Target, an enoyl-CoA hydratase from Colwelliaceae (possibly a single domain): MSEKLVVGAKASLKKSFSDQDVRKFAEVSEDANPIHLDEAAASESIFKQRVVHGALVSSLFSAILGCDLPGQGTIFLGQTVSFKAPVFLNEEIEASVEVMSIHPKRAIVTFKLLALNPQGKVVIEGEAKVMALKHLI

Starting nanobody: QVQLVESGGGLVRPGGSLRLSCAASGSLSIFNTVGWYRQAPGKQRELVARINSGGNTEYADSVKGRFTISRDNAKNAVYLQMNSLKPEDTAVYYCNADTGGRRSFSYWGQGTQVTVSS

Predicted starting complex, target first:
């Protein structure tokens, strides 16, 4: 197989977030907002139940970029994300990154970011820029 | 990274047949699902046919009974036999391959034009 990145290549990761995952993230991130952790507080919110931290869901893009496409050796330069819908506990999210453009001289690659819930609704959309290893260009 | 290249498109009269081929630059066997999609001018890309590693197929209602998808892992190729073509089948046809699973990779070809016209 060619090691070169091509425009249109896409990698995906499916994951759901359990109560334990959310509590671990709250501990490590210090984001202990009751809307994520406390069923009573969350039931009084506009979402009517606990929601997964948007930052935790968006971390799936870092996993794909660093592990899969472009993969190991990638330097994460930046990203923008927009949160379009809530993510509930145990809801399977499909996160994906797609190569949109490649700067051959600088090895900067622009990715489209997308996360979908099981109904196919967009929960996150955005863009990332990374520096890929030279041999991938 | 796998490259997919479509061929076999062209101009054909209504009722005619075409066979599309999609050649993969690497081993096709790594893909759970391979398939064909099409996009007519001004429309969204839609599924035409797909086949998984177990040989199970799925077809759009509009093509059932007229189109047959097959895959030949030995030749690293995916085929779409299109019979009884109609003007409504006019579109750019794209090959897609997806490894599937919890962590997956998906690739698209650049497309081949099919035009069904008198």
């Amino acid at each position: 197989m060619s090691e070169k990145l091509v425009v249109g290549a896409k990698a995906s990761l499916k994951k759901s977030f359990s109560d334990q995952d959310v509590r671990k993230f709250a501990e490590v991130s210090e984001d202990a907002n009751p809307i994520h952790l406390d069923e009573a507080a969350a039931s009084e919110s506009i979402f009517k139940q606990r929601v997964v931290h948007g930052a935790l869901v968006s971390s799936l893009f870092s996993a794909i970029l660093g592990c899969d496409l472009p993969g190991q050796g990638t330097i994460f330069l930046g990203q923008t994300v927009s949160f379009k819908a809530p993510v509930f506990l145990n809801e399977e999210i499909e996160a994906s990154v797609e190569v949109m453009s490649i700067h051959p001289k600088r090895a900067i690659v622009t990715f489209k970011l997308l996360a979908l819930n099981p109904q196919g609704k967009v929960v996150i959309e955005g863009e990332a820029k990374v520096m890929a290893l030279k041999h991938l260009i | 990274q796998v490259q997919l290249v479509e061929s076999g498109g062209g101009l054909v009269r209504p009722g005619g047949s075409l066979r599309l081929s999609c050649a993969a630059s690497g081993s096709l066997s790594i893909f759970n699902t391979v398939g064909w999609y099409r996009q007519a001018p001004g429309k969204q890309r839609e599924l035409v046919a797909r086949i998984n590693s177990g040989g199970n197929t799925e077809y759009a209602d509009s093509v059932k009974g007229r189109f047959t998808i097959s895959r030949d892992n030995a030749k690293n190729a995916v085929y779409l036999q299109m019979n009884s073509l109609k003007p409504e089948d006019t579109a750019v046809y794209y090959c897609n391959a997806d490894t599937g699973g919890r962590r997956s990779f998906s690739y698209w070809g650049q497309g081949t034009q099919v035009t069904v016209s008198s």

The site centres on the target strand from Gly8 to Lys14. The nanobody's CDR3 lies alongside it, with Arg102, Ser104 and Ser106 forming backbone hydrogen bonds to target Lys14, Ser12 and Lys10. Between them, Arg103 and Phe105 reach toward target Asp68 on a neighbouring helix, while Tyr107 rests on target Ala9. The two chains also meet at their N-termini. Numbering is sequential along each chain and follows no antibody scheme.

All structures and effects are computed, and none is measured in the laboratory. Each trial changes the parent, the best nanobody so far, which is initially the starting sequence.

In the first trial, Arg103Tyr + Ser106Gln is predicted to impair binding severely. The parent's Arg103 packs against target Leu13 and forms a salt bridge with Asp68, which neutral tyrosine cannot reproduce. Glutamine adds bulk at 106, where the backbones pair. The variant has no reliable pose, and either change could be responsible.

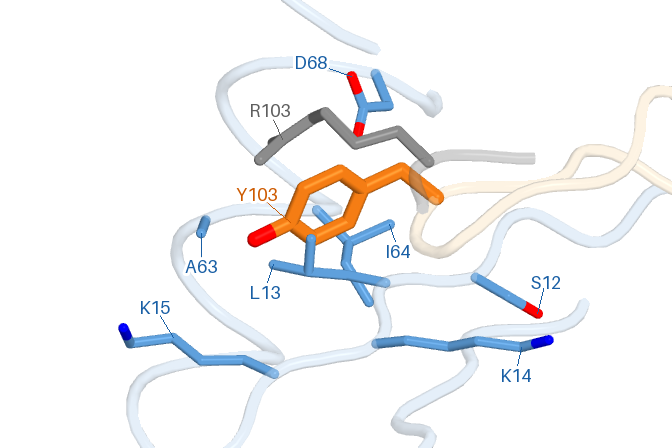
Arg103Tyr, overlaid on the parent's pose near target Leu13 and Asp68, with the old side chain gray, the new one orange and target residues blue. Here and below, any dashes link polar atoms that lie close in one sampled model; the description keeps to bonds found in a majority of the models.

A large loss of predicted binding follows Arg102Lys + Ser106Pro, again without a dependable pose. Lysine keeps the charge of Arg102, which lies against target Leu13 and Lys14. Proline lacks an amide hydrogen and restricts the backbone, so it plausibly disrupts pairing with target Lys10, although its effect is not isolated.

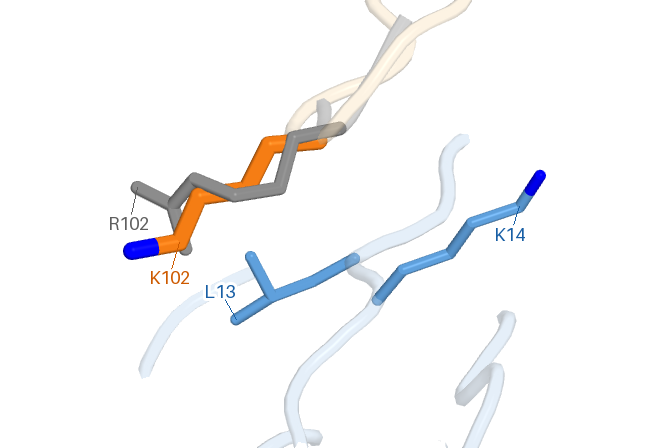
Arg102Lys beside target Leu13 and Lys14.

Gly101Trp alone is predicted to impair binding sharply. The parent's glycine only grazes target Lys14, and the variant cannot be placed with confidence. The contacts offer little explanation, but the loop may need glycine's flexibility just before it joins the strand.

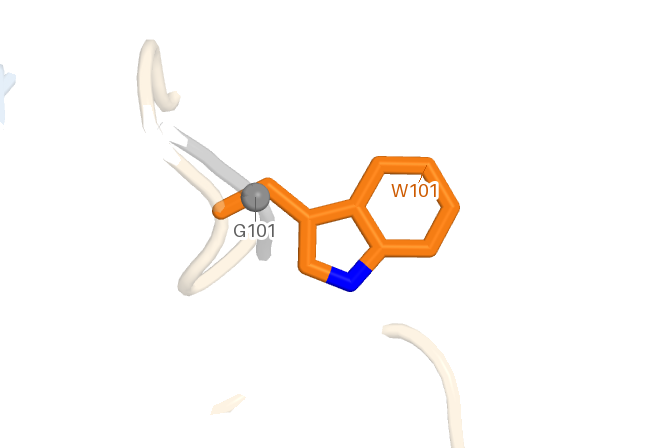
Gly101Trp, with no target residue close enough to draw.

With Gly101Leu + Ser104Tyr, predicted binding is also much weaker and the pose uncertain. The pair removes the same glycine and puts a ring at 104, whose backbone bonds to target Ser12. Either altered loop geometry or crowding along the strand could account for the loss.

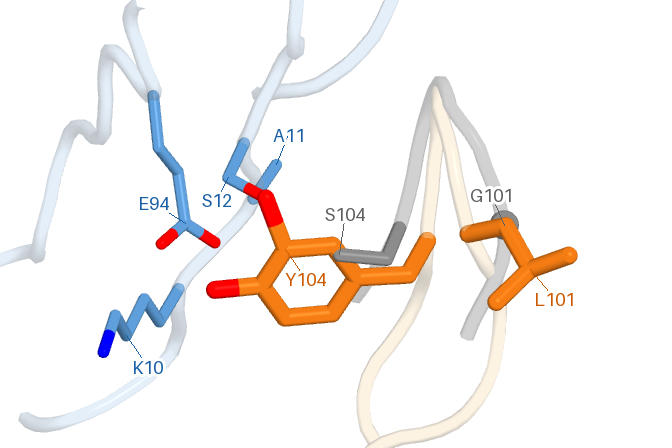
Gly101Leu + Ser104Tyr near target Lys10, Ala11 and Ser12.

The next trial, Ser104Trp, is predicted to impair binding heavily and yields no trustworthy pose. This time the effect belongs to position 104 alone. Tryptophan could in principle keep serine's backbone bond to target Ser12, so its bulk is the likelier problem.

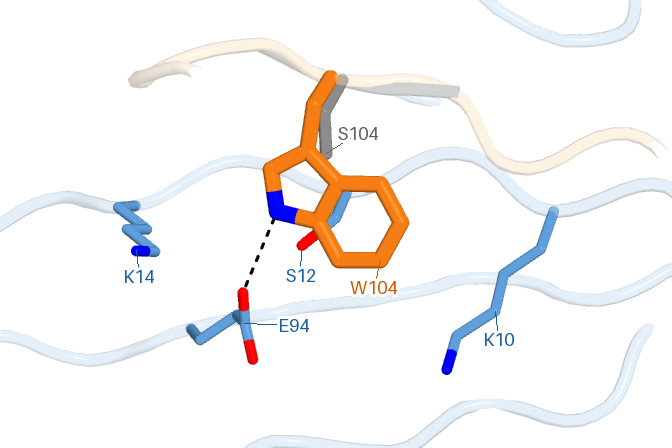
Ser104Trp among target Lys10, Ser12 and Lys14.

For Gly26Tyr + Ser106Lys, the prediction is a steep decline in binding, with no settled pose. Gly26 in CDR1 only brushes target Met1. Lysine at 106 would bring a long, positive side chain close to target Lys10, a possible source of repulsion, though the lost CDR1 glycine may matter too.

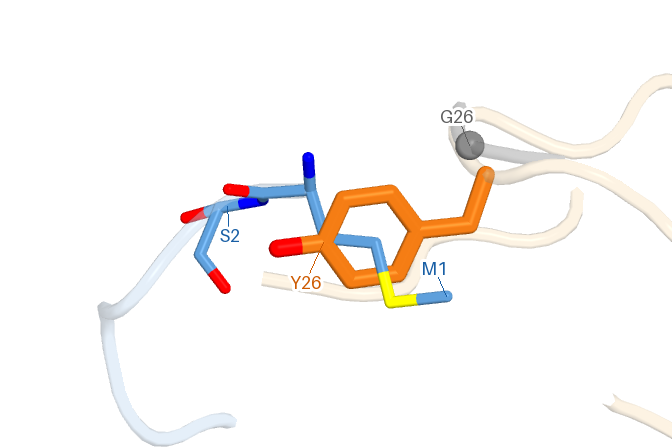
Gly26Tyr, overlaid on the parent's pose near target Met1 and Ser2.

Arg102Gly + Phe105Ile leaves predicted binding about the same, so the parent stays. The pose nevertheless shifts. Gly102 loses steady contact, and Ile105 packs on target Ser12, Leu13, Ile64 and Asp68, whereas phenylalanine met Ala11 and Asp68. The backbone bonds from 104 and 106 disappear, as does Arg103's packing on target Leu13. The nanobody's Gln3 may compensate by bonding to the backbone of target Lys4 and Val6 and resting on Ala9.

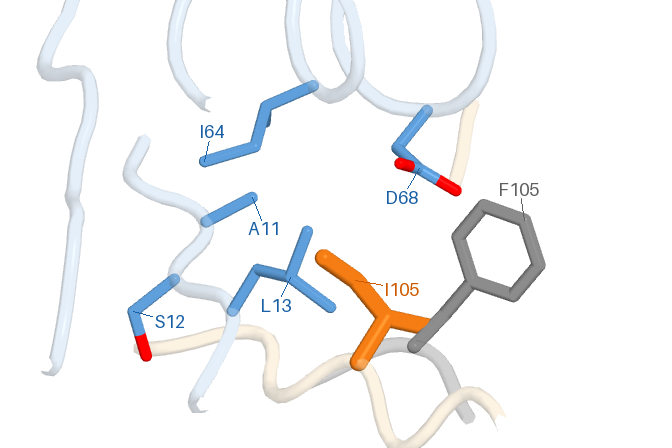
Phe105Ile near target Leu13, Ile64 and Asp68, with the parent overlaid on the new pose.

Arg102Gln + Arg103Leu is predicted to impair binding greatly, and no credible pose emerges. Leucine might still cover target Leu13 but cannot form the salt bridge to Asp68. Since the previous variant tolerates losing Arg102, albeit in a shifted pose, suspicion falls more on 103.

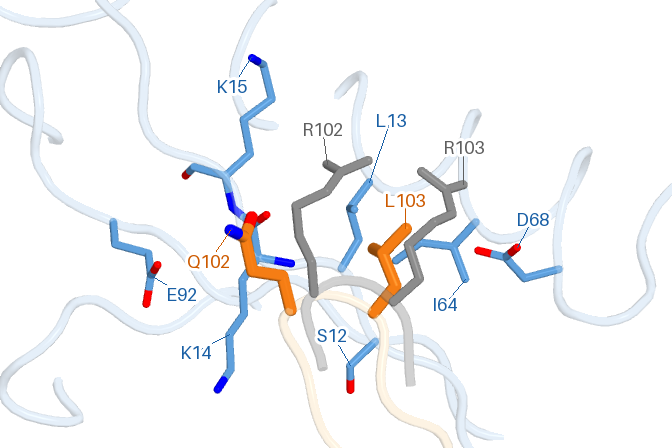
Arg102Gln + Arg103Leu, overlaid on the parent's pose near target Leu13, Lys14 and Asp68.

Phe105Leu has little effect on predicted binding and is not kept. Leucine retains the packing on target Ala11 while giving up the contact with Asp68. A hydrophobic side chain apparently suffices here, without an aromatic ring.

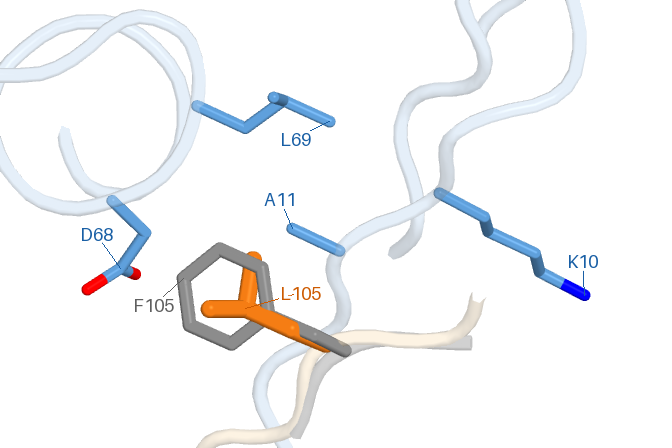
Phe105Leu near target Ala11 and Asp68.

Ser106Gly is predicted to improve binding, and the variant becomes the parent. The backbone bond to target Lys10 survives, and new contacts appear in the framework: Gln44 hydrogen-bonds to target Glu125, and Arg45 forms a salt bridge with Glu98, despite approaching the like-charged Lys112. Removing the side chain may let the nanobody settle more closely, which would also fit the losses in variants with larger residues at 106.

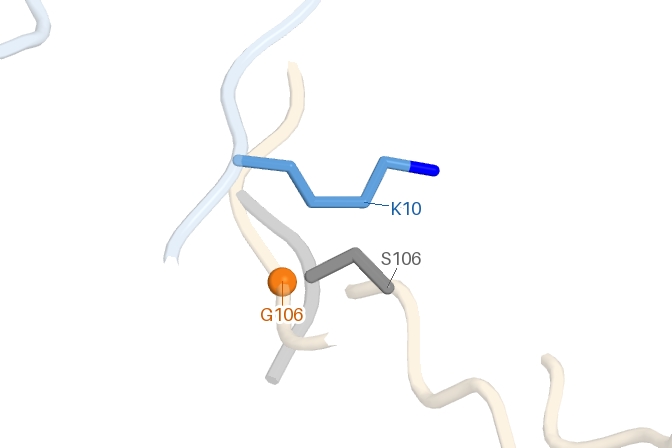
Ser106Gly beside target Lys10.

Against this parent, Ser104Thr + Gly106Leu is predicted to impair binding markedly, leaving the pose unresolved. Ser104 now makes a further hydrogen bond to target Ser12 besides the backbone one. Threonine keeps the hydroxyl but adds a branch, and leucine restores bulk opposite target Lys10. Crowding at either position is plausible.

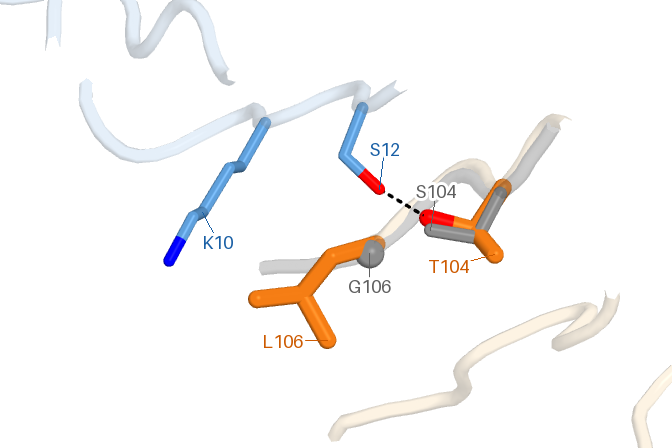
Ser104Thr + Gly106Leu beside target Lys10 and Ser12.

Predicted binding improves with Ile30Arg + Thr33Ile, and both CDR1 changes are carried forward. Ile30 has no lasting contact, whereas arginine reaches target Glu3 and forms a salt bridge. Position 33 makes no stable contact before or after, and Arg102 stops packing on target Leu13. The new charge pair is the likeliest benefit, but an indirect contribution from Ile33 remains possible.

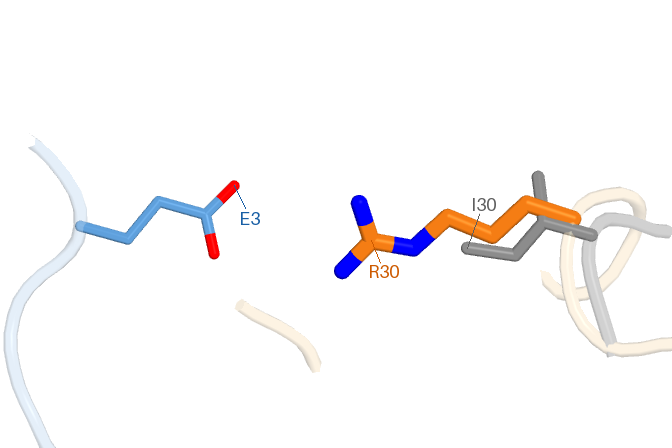
Ile30Arg beside target Glu3.

Arg103Tyr + Tyr107Asn brings a large drop in predicted binding and no convincing pose. The salt bridge to target Asp68 is again ruled out, and the small, polar asparagine is a poor substitute for a ring lying on target Val6 and Ala9. The two effects cannot be separated.

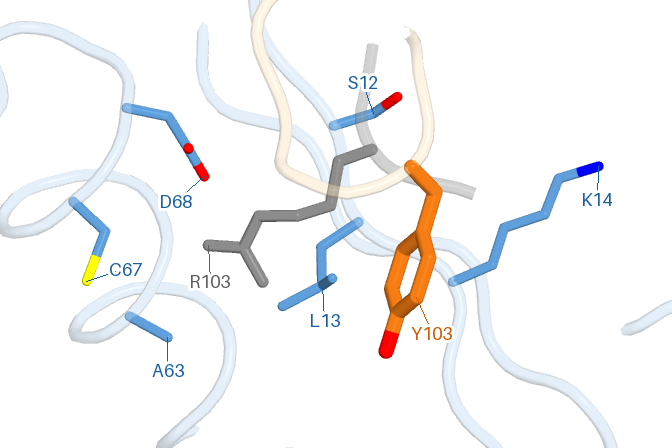
Arg103Tyr near target Leu13, Cys67 and Asp68.

Asn56Ser, in CDR2, makes essentially no difference to predicted binding, and the parent is retained. Neither residue has a persistent contact with the target, consistent with a position outside the interface.

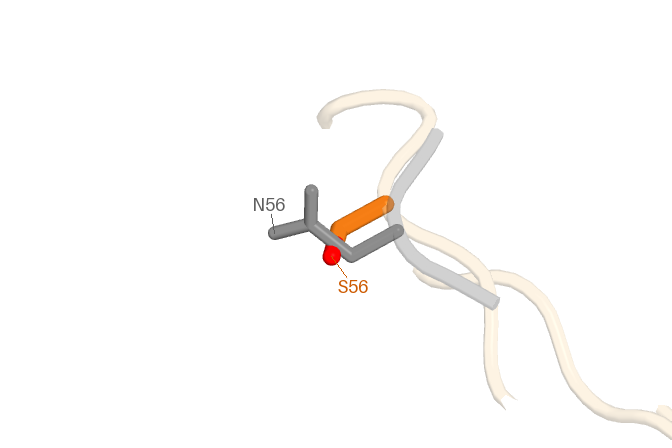
Asn56Ser, with no target residue close enough to draw.

Phe105Leu + Tyr107Arg is predicted to impair binding substantially, even though several contacts appear. Leu105 packs on target Ala11 and Asp68, where this parent's phenylalanine only skims Lys10 and Ala11, and Arg102 regains target Leu13. Arg107 forms a salt bridge with target Glu3 and keeps Ala9, but loses Val6. Because Phe105Leu is neutral in an earlier parent, the change at 107 is the likelier cause. An added salt bridge seems not to replace the ring's packing.

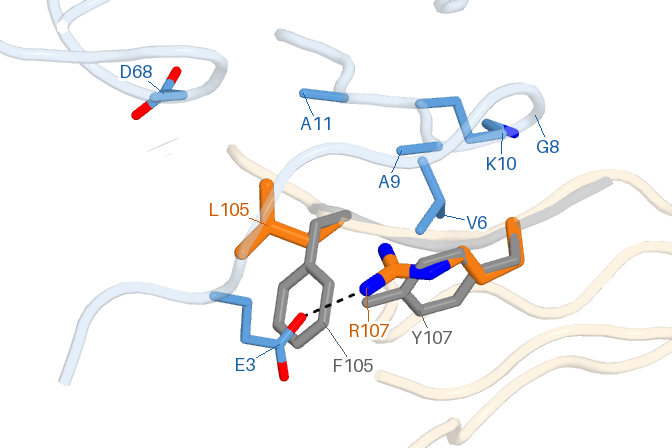
Phe105Leu + Tyr107Arg near target Glu3, Val6, Ala9, Ala11 and Asp68.

Asn32Asp + Asn96Asp is predicted to improve binding, and both changes are kept. Asn96, at the base of CDR3, hardly reaches target Lys10, whereas the similarly sized but negative aspartate packs against it and forms a salt bridge. Position 32 makes no steady contact in either form. This points to Asp96, although it is not tried alone.

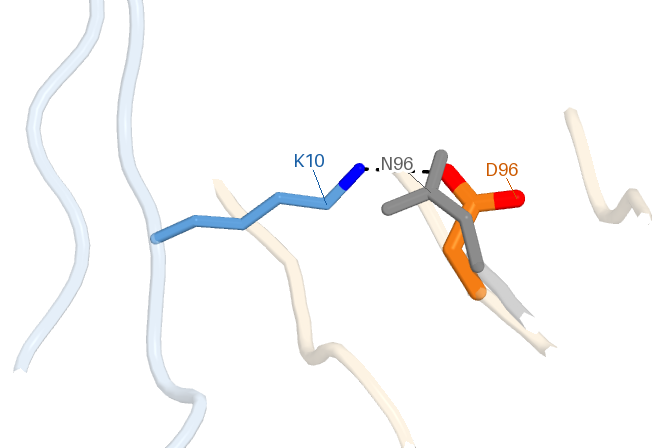
Asn96Asp beside target Lys10.

The best design overall is therefore Ile30Arg + Asn32Asp + Thr33Ile + Asn96Asp + Ser106Gly, which has a confidently modelled interface and is predicted to bind far better than the start.

Final nanobody: QVQLVESGGGLVRPGGSLRLSCAASGSLSRFDIVGWYRQAPGKQRELVARINSGGNTEYADSVKGRFTISRDNAKNAVYLQMNSLKPEDTAVYYCDADTGGRRSFGYWGQGTQVTVSS

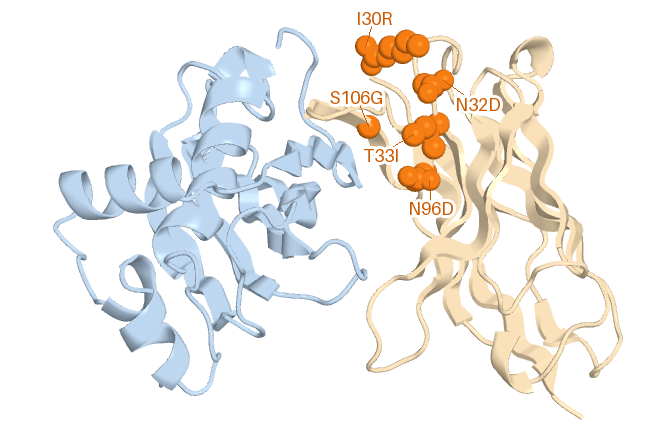
The final complex, with the target pale blue, the nanobody pale orange and the side chains that differ from the start as orange spheres.

For this target, the predictions favor a binder that pairs with the exposed strand, here through the backbones of residues 102, 104, 106 and 108 opposite target Lys14, Ser12, Lys10 and Gly8. They favor small residues along this stretch: glycine at 101 and 106, and serine at 104. Arginine at 103 suits target Leu13 and Asp68, and tyrosine at 107 suits Val6 and Ala9, though neither is changed in isolation. Position 105, whose phenylalanine finally packs on target Met1 and Leu69, appears to accept other hydrophobic residues.

Around this core, the favored design matches the target's charges. The nanobody's Asp96 and Asp98 meet target Lys10, Arg30 meets Glu3, and Arg45 meets Glu98, with a further hydrogen bond from Gln44 to target Glu125. The predictions argue against bulk at 101, 104 or 106, proline in the paired strand, removal of the charge at 103, and exchange of the ring at 107 for asparagine or arginine.